Student: The target is a [ribosomal protein bS18]-alanine N-acetyltransferase from unclassified Gammaproteobacteria, and the binder is a 66-residue minibinder.

Target sequence: MRFIDLPFVMKNEKAAYSHPWSEGNFRTSLKANDSCQLLQLDGVTVGHGILSAGAGEAHVLNLCVHPDYQGQGLGKALLEHLIGEAKHRRARSLFLEVRASNHVAAALYAGLGFNEIGRRPGYYPLDGRRREDALVMGKELF

Starting binder: RTLERLLAQLSPEDRRIAAAGMARLAARPGVQVSSMDDLDDFFEGWSEEQLAQEIRRILRVARARQ

Here is the predicted structure of the unmutated complex.
């Protein structure tokens, strides 16, 4: 991912999430040397993934597949690629957050070897002033 | 309130790094943070221990990346 990719990244991000990352968030990750990956089909950017790594730990900060391309295993393939990136960066542990209500995604992550290790109270917005907890899931890489 | 107090205990440099990291943590689910009041609102309901752990993690990661 490069700065010139951001218009396509933002289009996919806004289509996929009710509370999308800002363009500034993506710019910060690029400047911080996060692993910023594009998901492309036939030269078309249809998703992206952001991985931060340091101190023997890695975090999946953002994982997106455009809604029109969901349900085809692309999210799993993208996450598998980010797991490889975390190993390349010598992380021993990989973490992510998921909405407590998102049982489908949590089951997918469990199938990839992630385990629930905690909760972050009110991490995700819902509507109005309501918020939802995040499940914090972790995977050992070595 | 609790977050602001914990940040005030840090050196000016560490306070800046930790505050930026906490703002990035709040921004990950798409929540805009433009002030300390926004941070306090986002982290309302988090225990002092949870906040302290996140601050330490942010500082540890920041030091390792330098």

What is the site like?

Tutor: It spans the target's loop around W21, a helix carrying N25, strands bearing E57, L61 and R120, and the stretch from P121 to R131. Rings and hydrophobic groups lie among charged side chains. All structures and outcomes here are computed, and none is measured.

Student: What does R24→I do in the binder's second helix?

Tutor: The modelled interface deteriorates. Arginine forms a salt bridge with the target's D34, whereas the mutant has no reliable placement. Isoleucine cannot pair with a carboxylate, which probably explains the loss. The starting design remains the current lead.

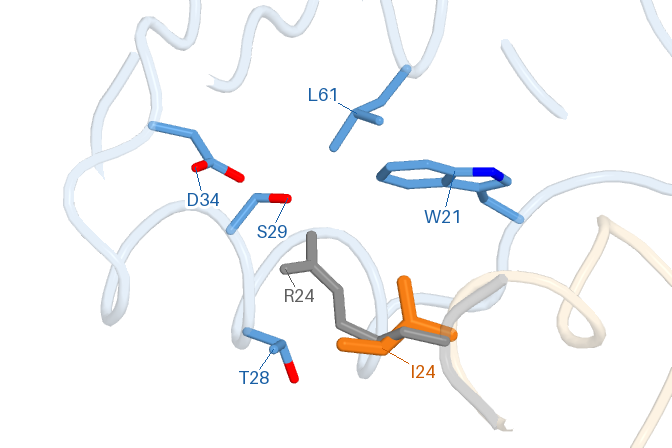
R24→I overlaid on the earlier pose near target T28, S29 and D34, with the old side chain gray, the new one orange and target residues blue. Throughout, dashed lines are the polar contacts of just the one model drawn; some don't hold up in repeat predictions, and the text doesn't count them.

Student: What about R24→T and L25→Y, with E54→R in the fourth helix?

Tutor: Again the modelled interface deteriorates, and the pose is uncertain. Originally, binder L25 rests against target Y123, while R24 and E54 pair with target D34 and R120. Arginine at 54 would face a like charge, but blame cannot be assigned to one replacement.

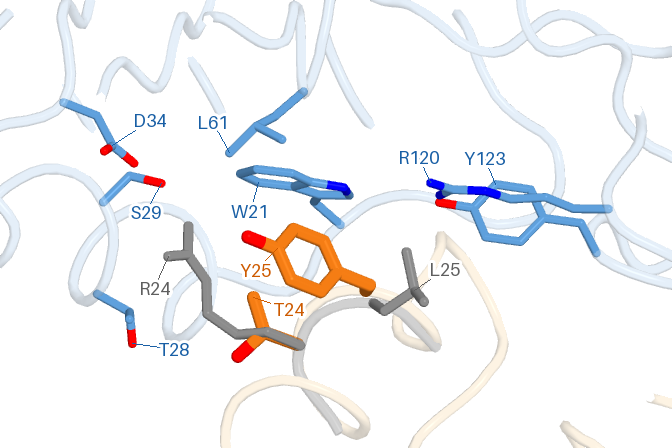
L25→Y and R24→T overlaid on the earlier pose, near target D34, R120 and Y123.

Student: And G45→P, in the loop after the third helix?

Tutor: The modelled interface improves. Glycine only grazes target P121; proline packs against it, and binder W46 gains contact with target Y123. The ring plausibly supplies nonpolar surface and may steady the loop. This becomes the current lead.

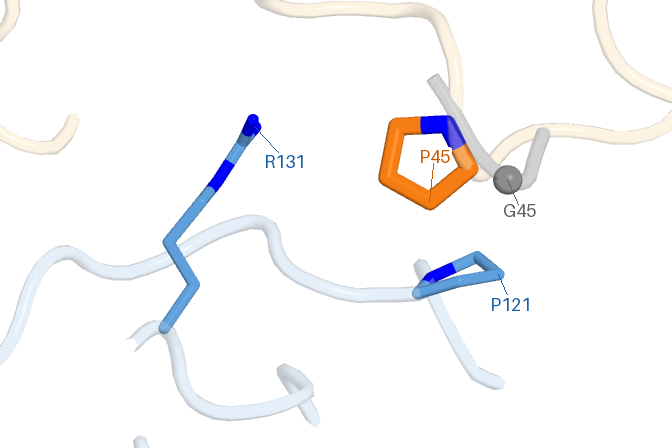
G45→P beside target P121 and R131.

Student: Suppose we combine R24→N, R28→Y and E54→V.

Tutor: The modelled interface deteriorates sharply, with no dependable pose. In the current lead, binder R28 hydrogen-bonds through the backbone to target W21, packs against H59 and L61, and pairs with E97. Its salt bridge and those of binder R24 and E54 all become impossible, perhaps too much to lose together.

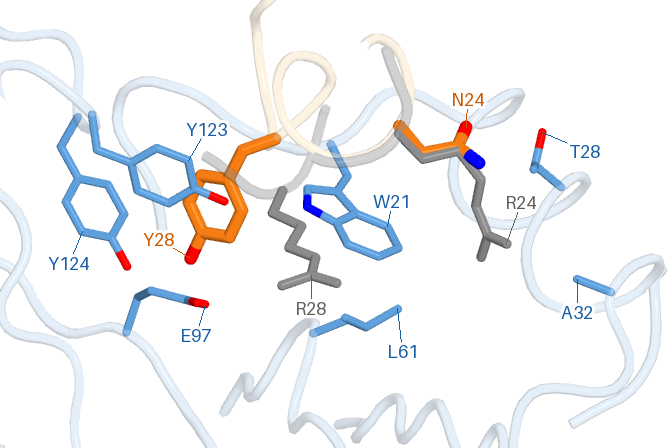
R28→Y and R24→N overlaid on the earlier pose, near target W21, L61 and E97.

Student: How do G30→T and V31→E fare, in the loop after the second helix?

Tutor: They make the modelled interface deteriorate and leave the placement unresolved. Binder G30 brushes target H19, P20 and W21, and V31 sits against target P125. Threonine may crowd the turn, or glutamate may suit the nonpolar proline poorly.

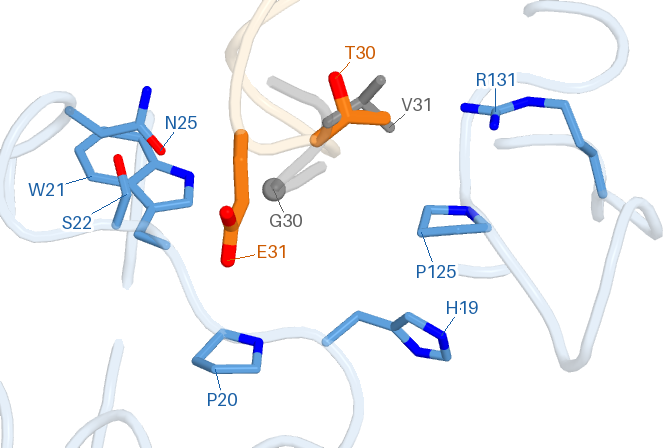
G30→T and V31→E near target H19, P20, W21 and P125.

Student: What of P29→V in the second helix, with D41→E in the third?

Tutor: Here the modelled interface improves greatly. Valine keeps proline's packing against target Y123 and Y124 and adds P125, although binder L25 loses its packing with Y123. Position 41 only skims target R131, before and after. The contacts point toward valine fitting this ring-lined patch, but neither replacement is tested alone. Both enter the current lead.

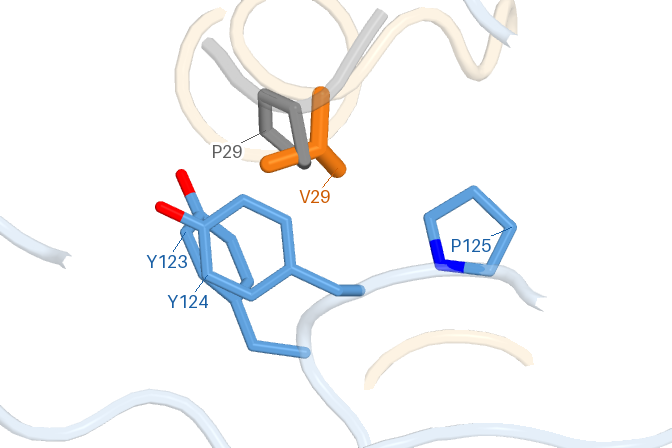
P29→V beside target Y123, Y124 and P125.

Student: Next, F42→L in the third helix and R60→I in the fourth?

Tutor: The modelled interface deteriorates badly. Phenylalanine packs against target Y123 and R131, with a backbone hydrogen bond to R131; leucine retains only the R131 packing. Isoleucine gives up arginine's salt bridge with target E57 and hardly reaches target A55, which binder A64 also leaves. Either the lost ring or the lost charge could matter.

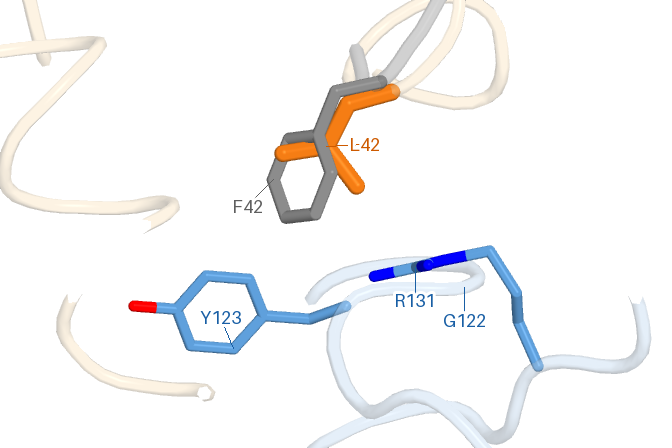
F42→L near target G122, Y123 and R131.

Student: What does Q50→M do in the fourth helix?

Tutor: The modelled interface is essentially unchanged. Glutamine hydrogen-bonds to the backbone of target R119, while methionine lies against R120 and P121. Packing seems to compensate for the missing bond. The current lead keeps glutamine.

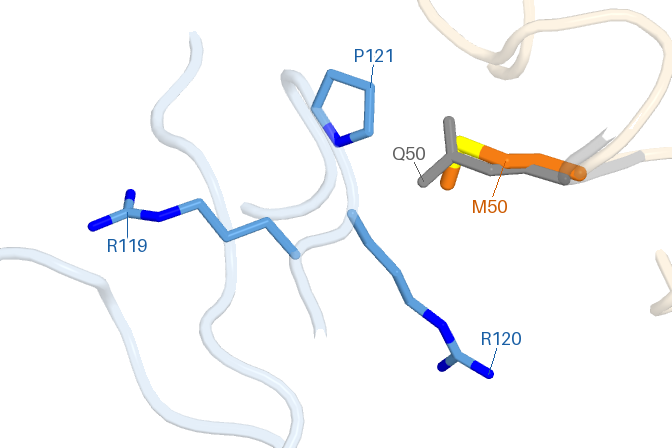
Q50→M beside target R119, R120 and P121.

Student: And L25→Q, V31→W and Q32→H together?

Tutor: With these, the modelled interface deteriorates severely. Glutamine still hydrogen-bonds to target Y123, as leucine does through the backbone. Tryptophan trades valine's contact with target P125 for R131, against which binder F42 stops packing. Histidine loses glutamine's faint contact with target S22 and N25. Binder R24 gains contacts with target T28, S29 and D34, to little avail. Tryptophan may be too bulky here, though it is not isolated.

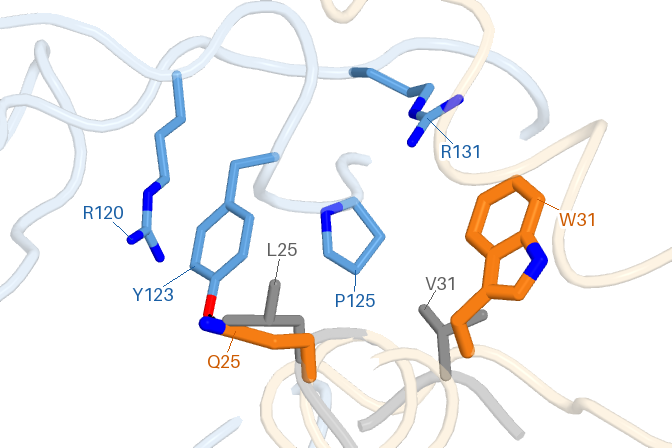
L25→Q and V31→W near target Y123, P125 and R131.

Student: What if Q32→E accompanies Q50→M?

Tutor: The modelled interface holds about level. Methionine again exchanges the bond to target R119 for packing, and glutamate finds no lasting partner. Binder A27 gains a backbone hydrogen bond to target N25, while binder F42 loses its R131 packing. These shifts may cancel, and neither replacement is kept.

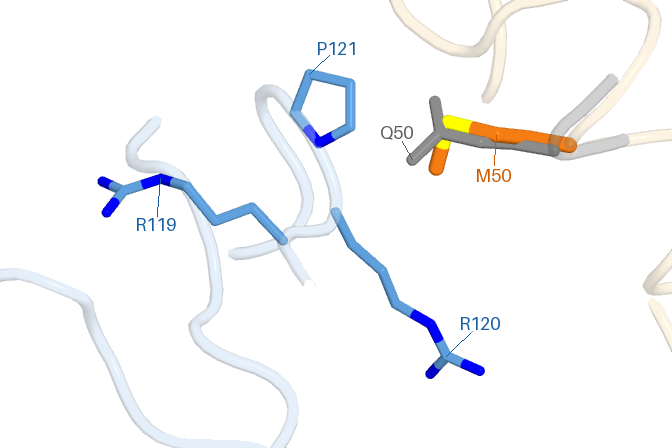
Q50→M, from the paired mutant, beside target R119, R120 and P121.

Student: How about V31→I?

Tutor: It leaves the modelled interface much the same. Both branched side chains pack against target P125, so the extra carbon seems to add little. A new salt bridge between binder E41 and target R129 brings no clear benefit. Valine stays.

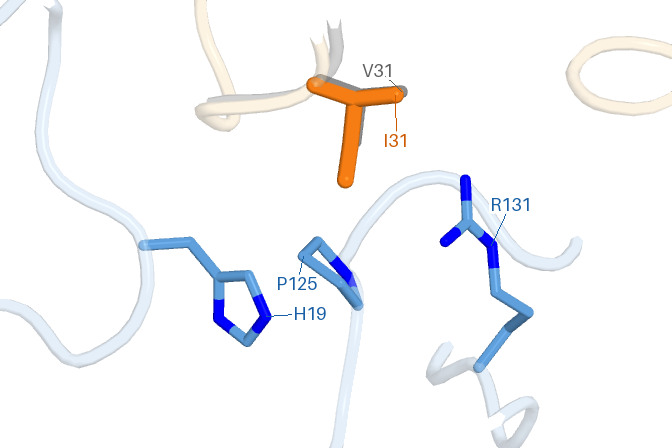
V31→I near target H19, P125 and R131.

Student: What happens with A23→R, R28→W and Q32→E?

Tutor: The modelled interface improves. Tryptophan preserves the backbone hydrogen bond to target W21 and the L61 packing, and also packs against W21. It gives up arginine's links to target H59 and E97, but removes a positive charge near target R120. Binder E32 now hydrogen-bonds to target S22, and binder A27 to target N25. Position 23 has no steady contact either way. Tryptophan plausibly suits this hydrophobic patch, but the credit belongs to the set, and all three join the current lead.

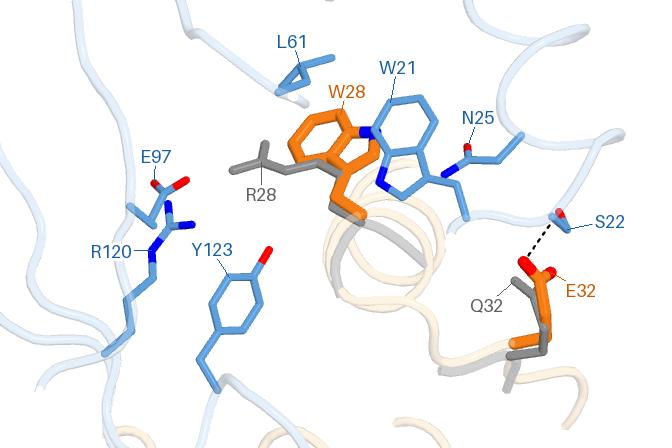
R28→W and Q32→E near target W21, S22, L61, E97 and R120.

Student: And A27→I, in the second helix?

Tutor: That makes the modelled interface deteriorate. Alanine's backbone hydrogen bond to target N25 gives way to side-chain packing. A bulky, branched group may prevent the close approach that the bond needs.

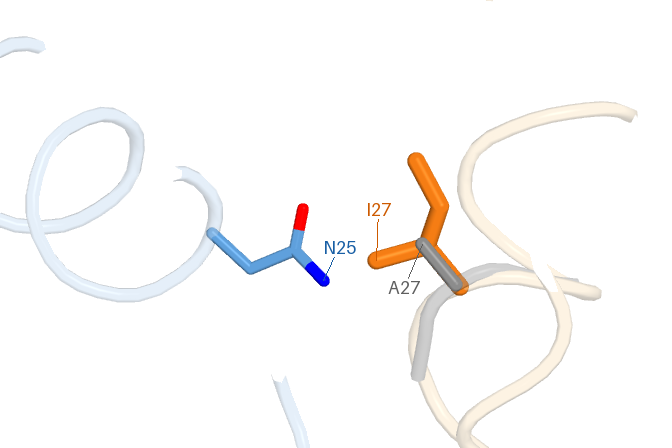
A27→I beside target N25.

Student: What about G30→A, F42→K and R57→I?

Tutor: The modelled interface deteriorates markedly, and no pose can be trusted. Binder G30 lightly touches target H19 and P20, and binder R57, in the fourth helix, grazes target E57 and H59. Lysine at 42 removes the ring that meets target Y123 and puts positive charge near target R131. That is a likely culprit, though unproven.

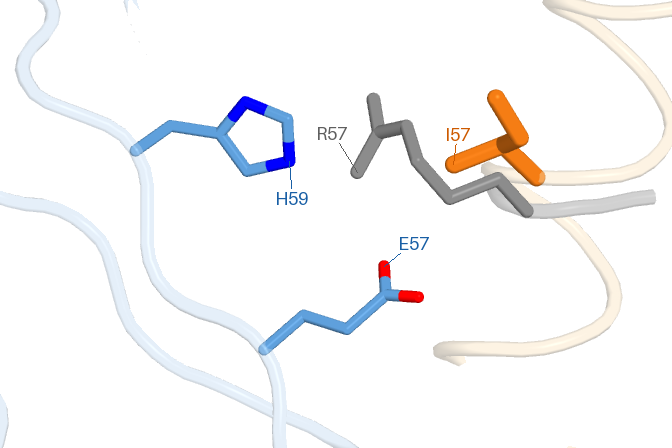
R57→I overlaid on the earlier pose, near target E57 and H59.

Student: How does V29→W fare?

Tutor: The modelled interface deteriorates steeply. Valine nestles against target Y123, Y124 and P125, but the tryptophan mutant has no convincing placement. Since proline also fits there, the space probably accepts only compact side chains.

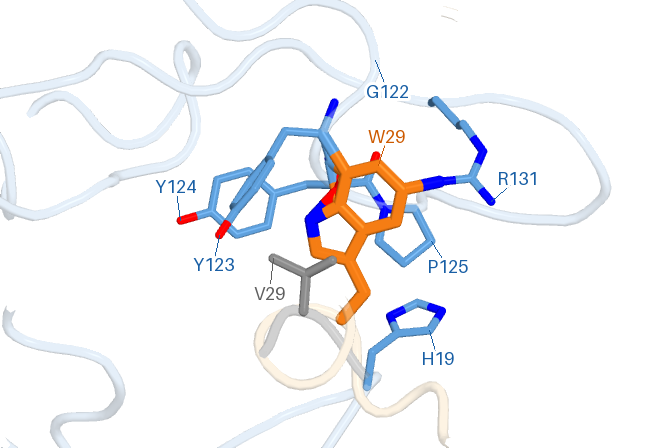
V29→W near target Y123, Y124 and P125.

Student: And Q50→R?

Tutor: This time the modelled interface deteriorates drastically, leaving the pose in doubt. Glutamine bonds to the target's R119 backbone and packs against P121. Neutral methionine is tolerated, so the trouble is probably arginine's length or its charge beside target R119 and R120.

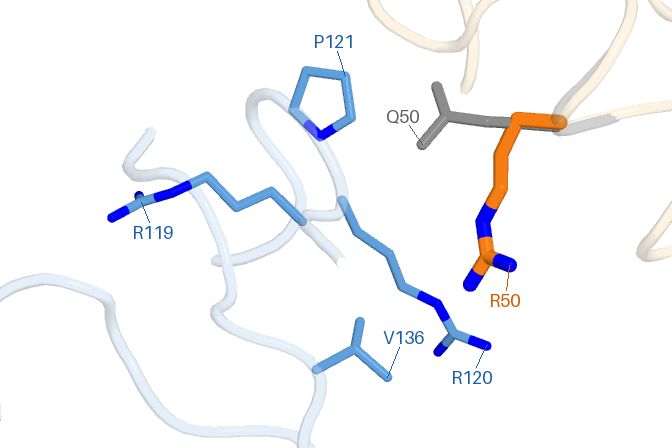
Q50→R overlaid on the earlier pose, near target R119, R120 and P121.

Student: What comes of G30→S, F42→G and R65→H?

Tutor: Together they make the modelled interface deteriorate heavily, with no settled pose. Binder R65, at the end of the fourth helix, hydrogen-bonds to target S52 and the A53 backbone, which histidine may not reach. Glycine at 42 leaves no side chain for target Y123, and serine may hinder the turn at 30. Their separate effects are unknown.

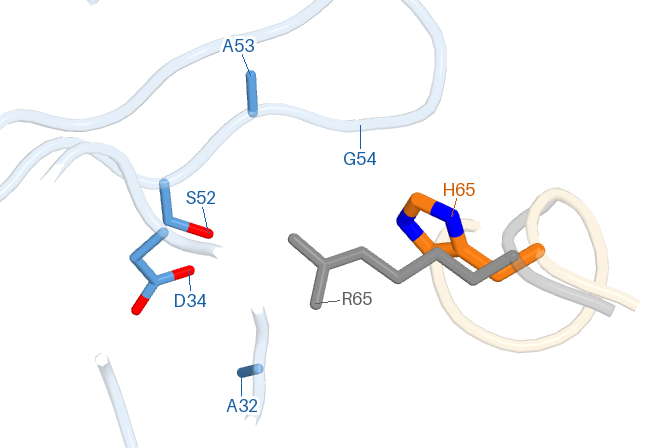
R65→H overlaid on the earlier pose, near target S52, A53 and G54.

Student: What about P45→L?

Tutor: The modelled interface stays about as it is. Leucine keeps proline's packing with target P121, though not with R131. This suggests that nonpolar contact matters more here than proline's rigidity. The current lead retains proline.

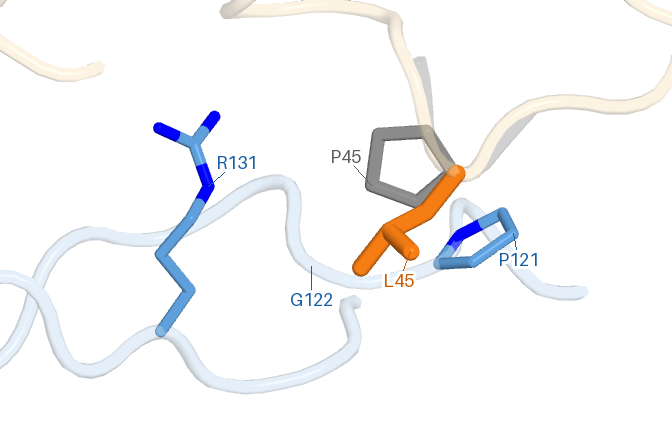
P45→L near target P121, G122 and R131.

Student: And E54→N?

Tutor: The modelled interface deteriorates dramatically. Glutamate forms a salt bridge with target R120, and with the shorter, neutral asparagine no credible pose emerges. Since this replacement comes alone, it suggests that the charge pair is an anchor, consistent with the arginine and valine mutants.

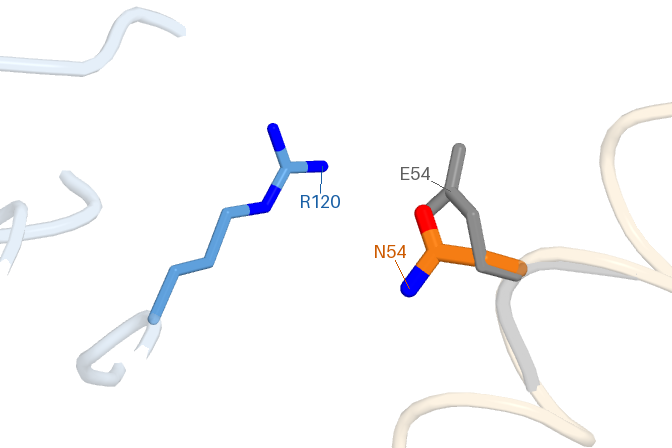
E54→N overlaid on the earlier pose, beside target R120.

Student: Which design comes out best overall?

Tutor: The one carrying A23→R, R28→W, P29→V, Q32→E, D41→E and G45→P. Its modelled interface improves greatly on the start and is confidently predicted.

Final binder: RTLERLLAQLSPEDRRIAAAGMRRLAAWVGVEVSSMDDLDEFFEPWSEEQLAQEIRRILRVARARQ

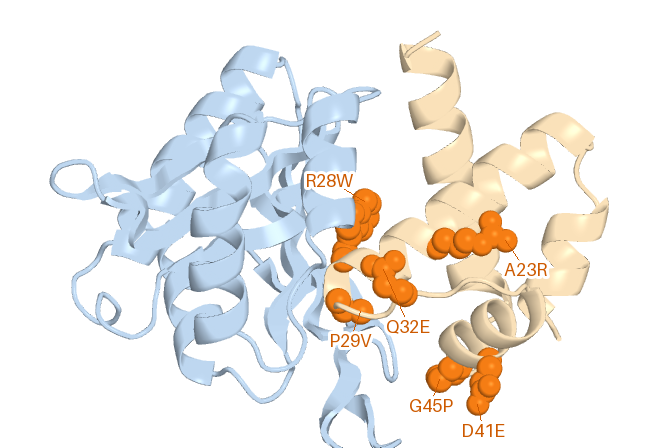
The final complex, with the target pale blue, the binder pale orange and side chains that differ from the start as orange spheres.

Student: So what does this target want from a binder?

Tutor: The predictions favor well-sized nonpolar groups against its rings. That means compact valine at binder 29 against target Y123, Y124 and P125, valine or isoleucine at 31 against P125, and proline or leucine at 45 against P121. Binder W46, never varied, covers target R120, P121 and Y123. Tryptophan at 28 against target W21 and L61, and phenylalanine at 42 against Y123, also look favorable, though that evidence comes from combined replacements.

Around this packing, they favor complementary charges: binder E54 with target R120, R24 with target D34 and, less certainly, R60 with target E57. Position 50 accepts neutral glutamine or methionine. They disfavor bulk at 27 and 29, arginine at 50, and loss of the charge at 24 or 54. Every mutant replacing binder G30 or F42 also fares worse, always alongside other replacements, so keeping both is the cautious choice.